# Side-chain replacements in a minibinder against a MerR family regulator

The target is a MerR family transcriptional regulator from Desulfovibrio.

Target sequence: MRIGEVAKISRCPAVTIRYYEKIGLLPNAKRTASNYRIYDQNDLERLRFIRHCRNHGMSLADIEKLLSLKDDDGVLHDGDIVAIVESHRKNIKAQIASLTALLRKLDDLVADPAGGKEKGDRIMETLGAPCPACSDYARFPHDPS

Starting binder sequence: PSPKEIELEKMLAINKEILDEAKEEGMDGLTIEEVKGRIFAFLLSFVLENGLSVDAFKKRFDEVFNQ

Here is the predicted structure of the unmutated complex.
């Protein structure tokens, strides 16, 4: 497969595939007699794994660790894998807490019985204001005064 | 420089190599400006995820990619 074909099938941009080769997440592609890169089924499977991990918010550093453990012929050290997954779980829990707080704020804005144009104006004003429940801080430095 | 700023400089250098290779051999029907735009988006995501200065990044990007 050429880079365009593997990019389409894996849903990974060609530039990103080249970046992964440069940093060693993907082995360097073989070249044909016409000097274009070719990728095989193993490359596609590896790209799909990387893409799925990225979609779950995993850093490239953590993905590299998982791939190195996988590359040891399936001999997995459970402690090492658990540690990587626990670090990622902790980061995801923090993101969930932050997004939950934001969602509650947005739900309150949308649930306001004011309708039509007045509701939209209140939403825009609230999004630009400091959160009283989140902070005792003074106004942000960029507020008009 | 912070560890994340050092990492960004390494990423800039690697993506400069990718752009230079695309200039010589092409990249699957993408124009050079499209390749550069995709590099910018990729690096900008790293900058935002790590709380780095967007303005400093834009200046540095221009120095590396828009000579």
């Amino acid at each position: 497969m050429r880079i365009g074909e593997v990019a389409k099938i894996s849903r990974c941009p060609a530039v990103t595939i080249r970046y992964y080769e440069k940093i060693g997440l993907l082995p360097n592609a073989k070249r044909t007699a016409s000097n274009y890169r070719i990728y095989d089924q193993n490359d596609l499977e590896r790209l799909r794994f990387i893409r799925h991990c990225r979609n779950h918010g995993m850093s490239l550093a953590d993905i590299e660790k998982l791939l190195s453990l996988k590359d040891d012929d399936g001999v997995l050290h459970d402690g090492d894998i658990v540690a990587i997954v626990e670090s990622h779980r902790k980061n995801i829990k923090a993101q969930i807490a932050s997004l939950t707080a934001l969602l509650r704020k947005l739900d309150d804005l949308v649930a306001d019985p004011a309708g039509g144009k007045e509701k939209g104006d209140r939403i825009m004003e609230t999004l630009g204001a400091p959160c009283p429940a989140c902070s005792d801080y003074a106004r942000f430095p960029h507020d008009p005064s | 420089p912070s560890p994340k700023e050092i990492e960004l400089e390494k990423m800039l250098a690697i993506n400069k190599e990718i752009l230079d290779e695309a200039k010589e051999e092409g990249m699957d029907g993408l124009t050079i400006e499209e390749v550069k735009g995709r590099i910018f988006a990729f690096l900008l995501s790293f900058v935002l995820e790590n709380g780095l200065s967007v303005d400093a990044f834009k200046k540095r990007f221009d120095e590396v990619f828009n000579q």

All structures and binding outcomes described here are computed predictions, not experimental measurements.

## Design 1

Three replacements enter the starting binder: E to Y at position 21, D to I at 28 and E to K at 49. Together they are predicted to diminish binding sharply, leaving no reliable model of the complex. Binder E21, in the first helix, originally forms salt bridges with target R18, K22 and R37, which a neutral tyrosine cannot do. This is a plausible cause, although loop residue D28, which rests against target G4, and E49, which has no stable contact, change too. The starting binder remains the running best.

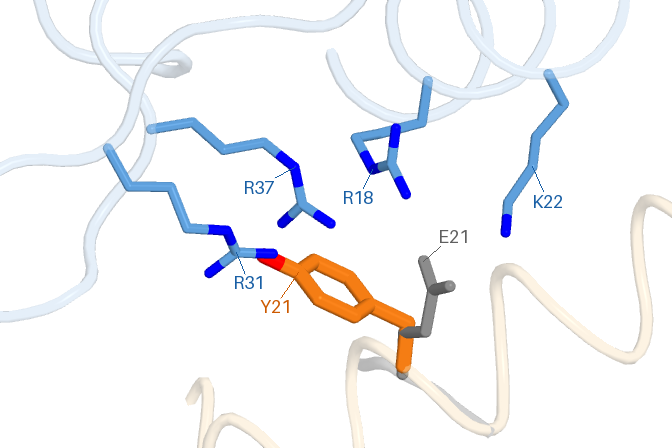
E to Y at position 21, overlaid on the earlier pose near target R18, K22, R31 and R37, with the old side chain gray, the new one orange and target residues blue. Each close-up shows one of several predicted models, with close polar atoms joined by dashes; the description keeps to bonds found in a majority of the models.

## Design 2

Replacing E with R at position 7 is predicted to diminish binding. The original first-helix glutamate makes no lasting contact with the target, and the variant cannot be placed with confidence, so contacts do not explain the result. The replacement is not kept.

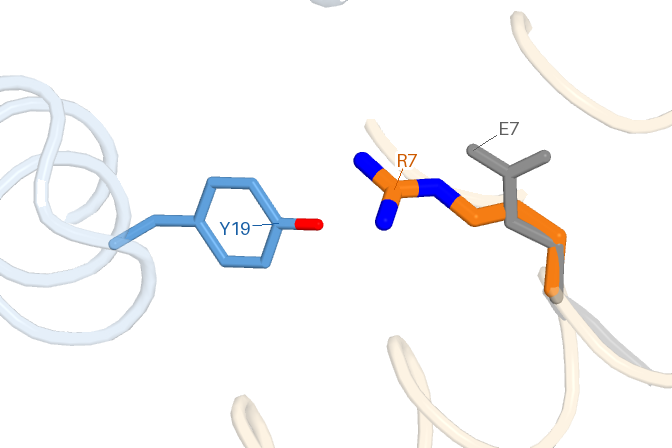
E to R at position 7, overlaid on the earlier pose near target Y19.

## Design 3

The replacements are N to R at position 15, E to Y at 17, E to K at 25 and F to L at 42. A large drop in binding is predicted, with no dependable pose. In the running best, binder E17 pairs with target K22, and E25 with R31 and R37. Binder F42 lies against target Y19, while N15 only grazes V15 and Y19. Trading two acids away and adding two bases probably suits this positive surface poorly, but the individual effects cannot be separated. None is retained.

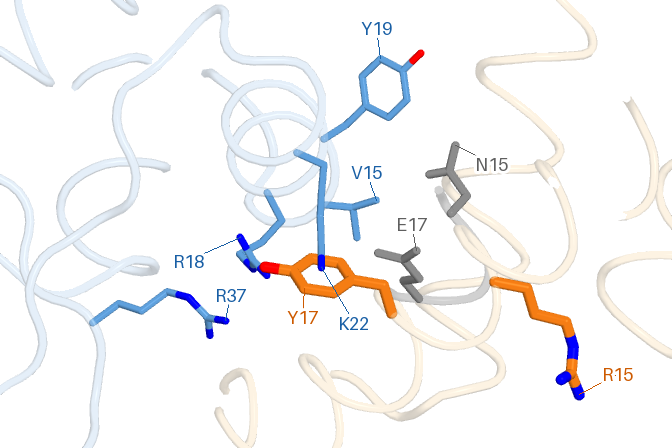
E to Y at position 17 and N to R at 15, overlaid on the earlier pose near target V15, R18, Y19 and K22.

## Design 4

A single replacement, M to E at position 11, is predicted to diminish binding greatly. Binder M11 sits in the first helix against the ring of target Y19, and with glutamate there the pose becomes uncertain. A charged group is costly to shield from water, which may explain why an acid fits badly here despite the target's many basic residues. The running best is unchanged.

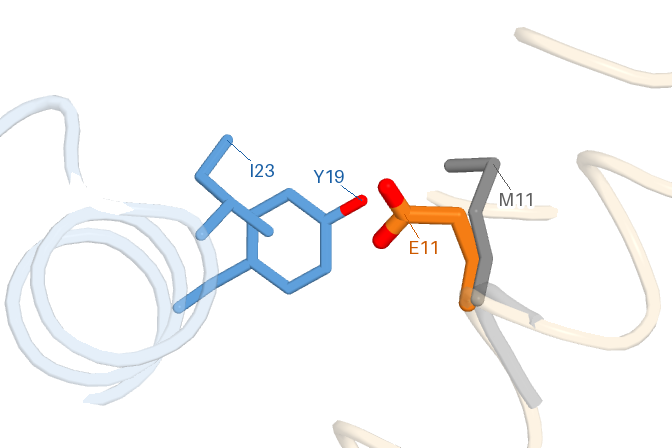
M to E at position 11, overlaid on the earlier pose near target Y19 and I23.

## Design 5

With I to G at position 14, predicted binding is greatly diminished, and no trustworthy complex emerges. Binder I14 normally presses against target Y19 and K22. Glycine has no side chain to cover these residues and also tends to destabilize helices, so both packing and the first helix may suffer. Isoleucine stays.

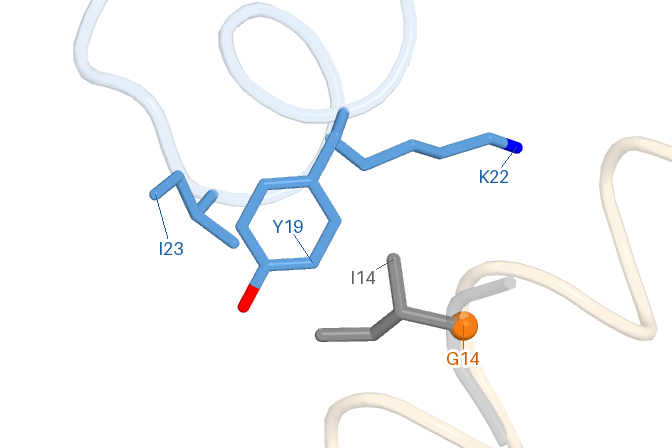
I to G at position 14, overlaid on the earlier pose near target Y19, K22 and I23.

## Design 6

Changing E to N at position 25 is predicted to diminish binding. Binder E25 forms salt bridges with target R31 and R37, whereas the shorter, neutral asparagine holds no steady contact. Because nothing else is replaced, the result suggests that polarity alone cannot substitute for a carboxylate that reaches these arginines. The starting binder is still the running best.

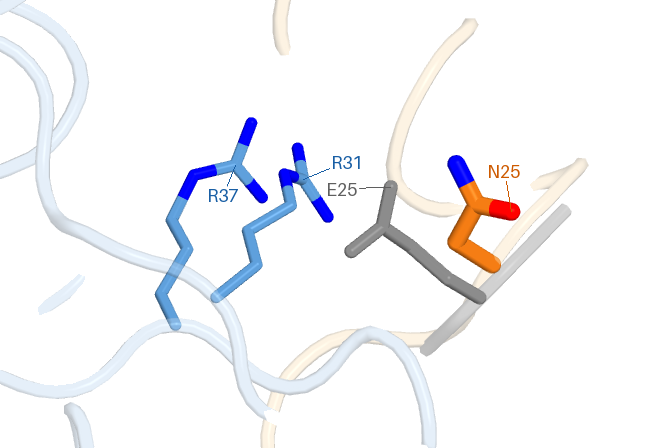
E to N at position 25, with target R31 and R37.

## Design 7

This design combines E to R at position 7, M to D at 27 and R to Q at 38. The combination is predicted to boost binding. In the binder's loop, D27 exchanges methionine's packing against target A14 and V15 for a salt bridge with R18. In the second helix, Q38 keeps arginine's contact with target V15 and adds a hydrogen bond to its backbone. Binder E25 also gains a salt bridge with target R18, and D28 now touches target R2.

Binder R7, unfavorable alone in design 2, makes no stable contact. The gain therefore plausibly comes from positions 27 and 38, though neither is tested separately. All three replacements pass into the new running best.

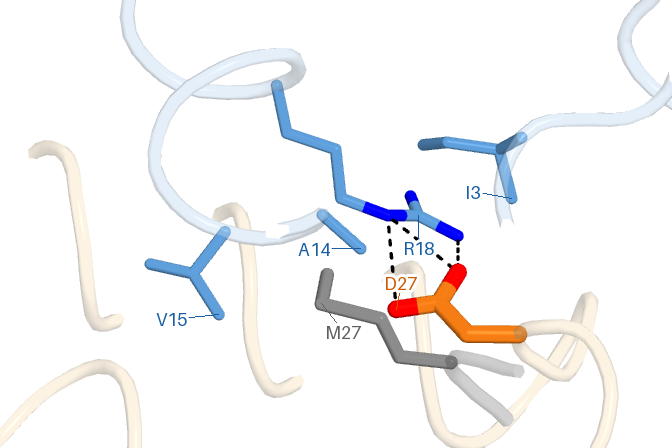
M to D at position 27, with target I3, A14, V15 and R18.

## Design 8

Four replacements are made: A to L at position 22, E to D at 25, L to F at 48 and E to H at 49. They are predicted to diminish binding relative to design 7. The pose shifts, and the shorter binder D25 still pairs with target R31 and R37 but no longer with R18. Binder D27 and D28 lose salt bridges with target R18 and R2, respectively.

The other new side chains make no lasting contact. Previously, binder A22 brushed target R18, L48 formed a backbone hydrogen bond with R139, and E49 lay against P141. With losses so dispersed, no single replacement can be blamed, and the set is dropped.

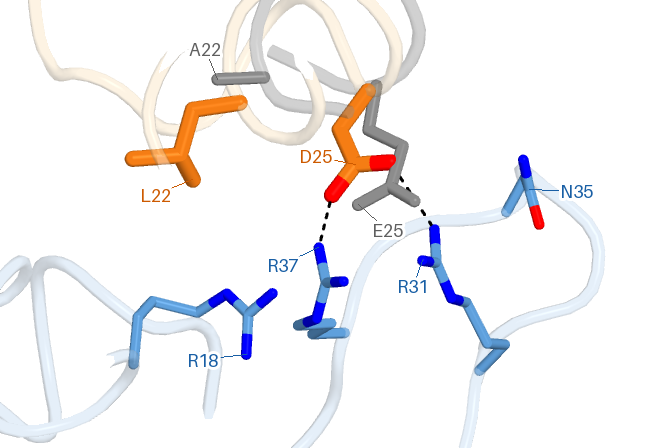
E to D at position 25 and A to L at 22, with target R18, R31 and R37.

## Design 9

Here E becomes L at position 25, D becomes T at 27 and F becomes Y at 42. Binding is predicted to diminish steeply, and the binder has no convincing placement. The first two replacements remove acids that engage target R18 and, in the case of E25, R31 and R37 as well. That lost charge is a likely cause, although the hydroxyl added to the binder ring that meets target Y19 may also matter. Design 7 remains the running best.

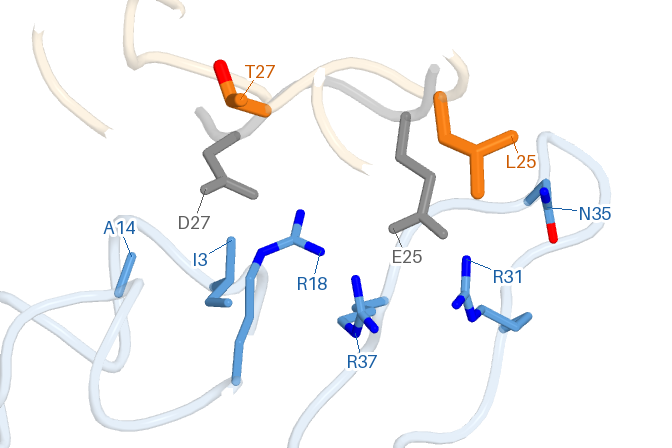
E to L at position 25 and D to T at 27, overlaid on the earlier pose near target R18, R31 and R37.

## Design 10

The next set is E to D at position 17, E to I at 21, E to V at 25 and L to M at 30. It is predicted to diminish binding severely, without yielding a reliable pose. Binder E17, E21 and E25 line one face of the first helix and between them pair with target R18, K22, R31 and R37. Shortening one acid and making two hydrophobic probably dismantles this network. Binder L30 had only a marginal contact with target A14. Nothing is carried forward.

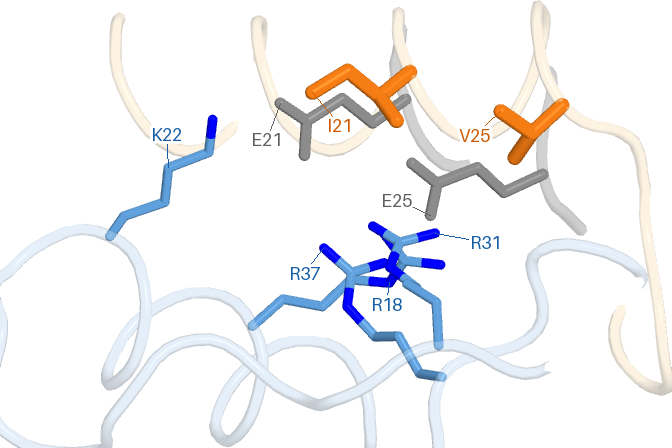
E to I at position 21 and E to V at 25, overlaid on the earlier pose near target R18, K22, R31 and R37.

## Design 11

Replacing E with L at position 25, Q with V at 38 and F with L at 42 is predicted to diminish binding heavily. No pose is well supported. Leucine cannot form the salt bridges of binder E25, valine lacks the amide with which Q38 can bond to the target V15 backbone, and position 42 loses its ring beside target Y19. Any of these could contribute, and the running best stands.

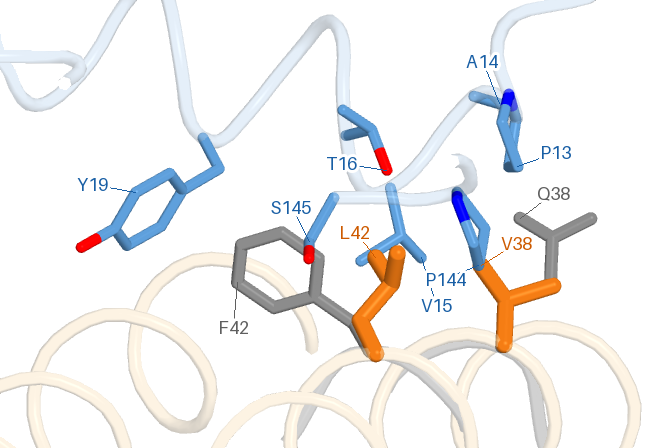
Q to V at position 38 and F to L at 42, overlaid on the earlier pose near target A14, V15, T16 and Y19.

## Design 12

On its own, N to F at position 15 is predicted to boost binding. The binder's asparagine scarcely reaches target V15 and Y19, whereas phenylalanine packs against both. Its large nonpolar ring appears to fill underused space between the first helix and this hydrophobic patch. The replacement is kept, making this design the running best.

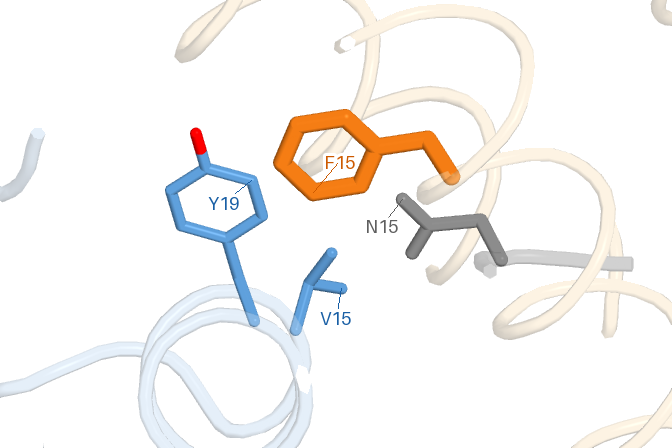
N to F at position 15, with target V15 and Y19.

## Design 13

Exchanging K for R at position 23 leaves predicted binding essentially unchanged. Neither side chain at this first-helix site contacts the target steadily, and the charge is conserved. Binder F42 loses a contact with target P144, apparently at little cost. Design 12 continues as the running best.

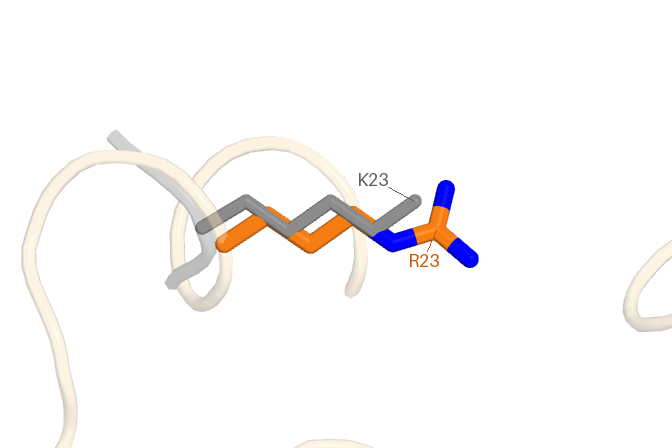
K to R at position 23, with no target residue near enough to be drawn.

## Design 14

The replacements are M to P at position 11, D to L at 28, T to S at 31 and L to Y at 44. Jointly they are predicted to boost binding. Binder D28 only skims target I3 and G4, but L28 packs against I3 and R18, plausibly giving the loop a nonpolar anchor. Binder P11 touches target Y19 only lightly, as M11 does in design 12, and positions 31 and 44 have no stable contact before or after.

Other contacts rearrange. Binder D27 switches its salt bridge from target R18 to R37, Q38 adds a hydrogen bond to the target A14 backbone, and E49 pairs with target R54. Meanwhile binder E25 loses its bridge to target R18, and I39 leaves target V15. The gain cannot be assigned to one replacement, and all four enter the running best.

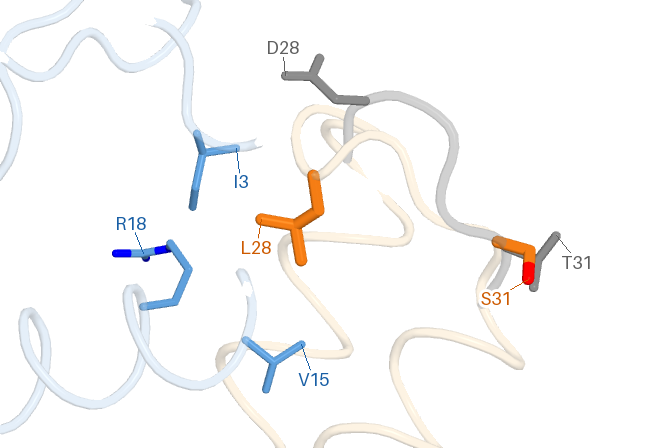
D to L at position 28 and T to S at 31, with the old binder overlaid on the new pose near target I3, V15 and R18.

## Design 15

This design carries P to A at position 11, E to I at 25, Q to H at 38 and E to V at 49. A large loss of binding is predicted, and the pose is uncertain. The acids that pair with target R31 and R37 (binder E25) and R54 (binder E49) are both removed. Histidine may also fail to reproduce the fit of Q38, which lies against target P13 and V15 and bonds to the A14 and V15 backbone. Binder P11 had little contact to lose. The set is discarded.

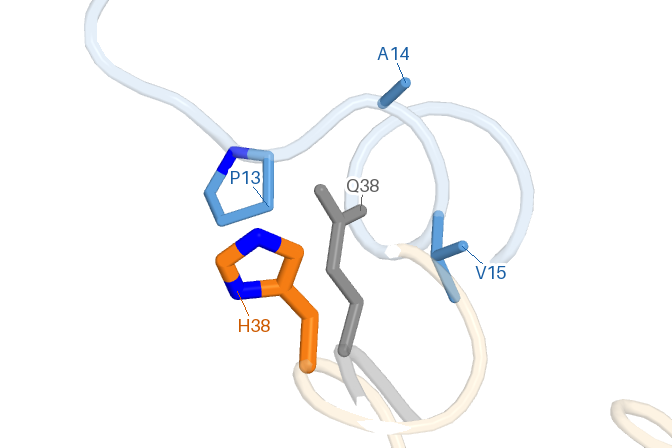
Q to H at position 38, overlaid on the earlier pose near target P13, A14 and V15.

## Design 16

Together, F to L at position 15, E to Y at 25 and E to Y at 49 are predicted to diminish binding drastically, with no credible pose. Tyrosines cannot replace the binder's salt bridges to target R31, R37 and R54, and leucine may cover target V15 and Y19 less fully than phenylalanine. Their separate costs are unknown, and design 14 remains the running best.

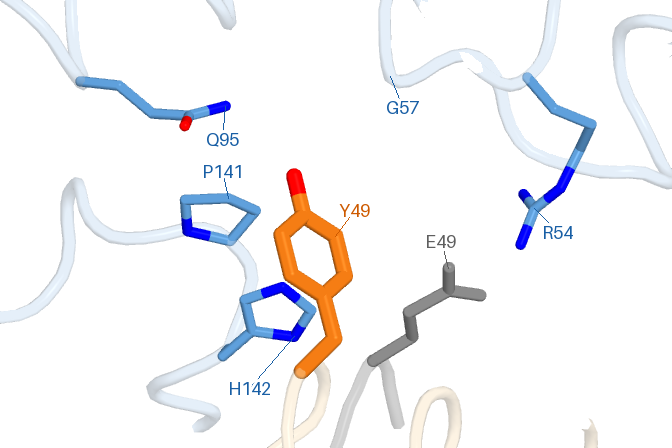
E to Y at position 49, overlaid on the earlier pose near target R54, P141 and H142.

## Design 17

The replacements are F to Y at position 15, E to M at 21, E to R at 25 and L to I at 28. They are predicted to diminish binding strongly, and the complex cannot be modelled reliably. Methionine forfeits the salt bridges of binder E21 with target R18, K22 and R37, while arginine puts a like charge where E25 met target R31 and R37. These changes probably outweigh the subtler ones at binder F15, against target V15 and Y19, and L28, against target I3 and R18. None is adopted.

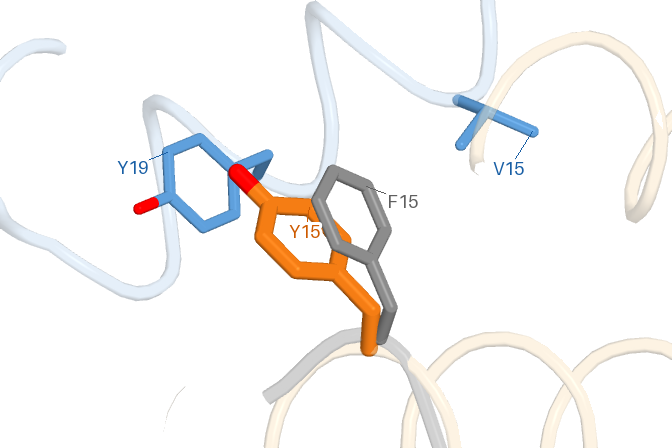
F to Y at position 15, overlaid on the earlier pose near target V15 and Y19.

## What the predictions favor

The best design overall is design 14, which accumulates the replacements of designs 7, 12 and 14. It has a confidently modelled interface and is predicted to bind far better than the starting binder.

Final binder sequence: PSPKEIRLEKPLAIFKEILDEAKEEGDLGLSIEEVKGQIFAFLYSFVLENGLSVDAFKKRFDEVFNQ

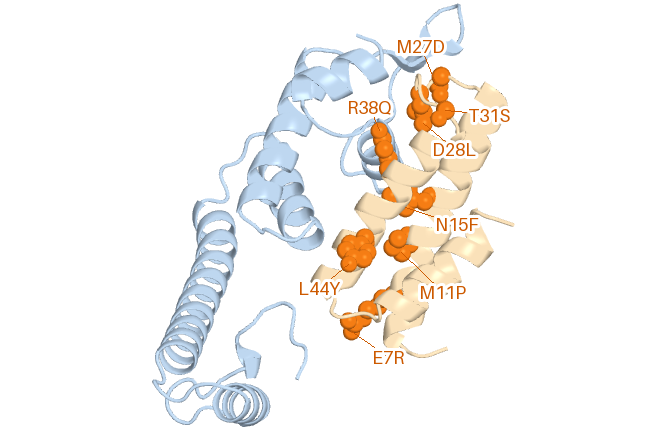
The final complex, with the target pale blue, the binder pale orange and side chains that differ from the start shown as orange spheres.

The predictions favor acids facing the target's basic cluster of R18, K22, R31 and R37, supplied by binder E17, E21, E25 and D27. Glutamate at position 25 has the most support: every design that replaces it fares worse, although only asparagine is tested alone. Binder E49 adds a further salt bridge with target R54.

Around target V15 and Y19, the predictions favor bulky nonpolar side chains. Single replacements support binder I14 and F15, while I18, V35 and F42 complete the modelled packing. Binder L28 against target I3 and R18, and Q38 bonding to the backbone of target A14 and V15, also appear suitable, though both arrive with other replacements.

The changes to avoid are neutralizing or reversing the acids that face the basic cluster, placing glutamate at position 11 beside target Y19, and stripping the side chain from position 14.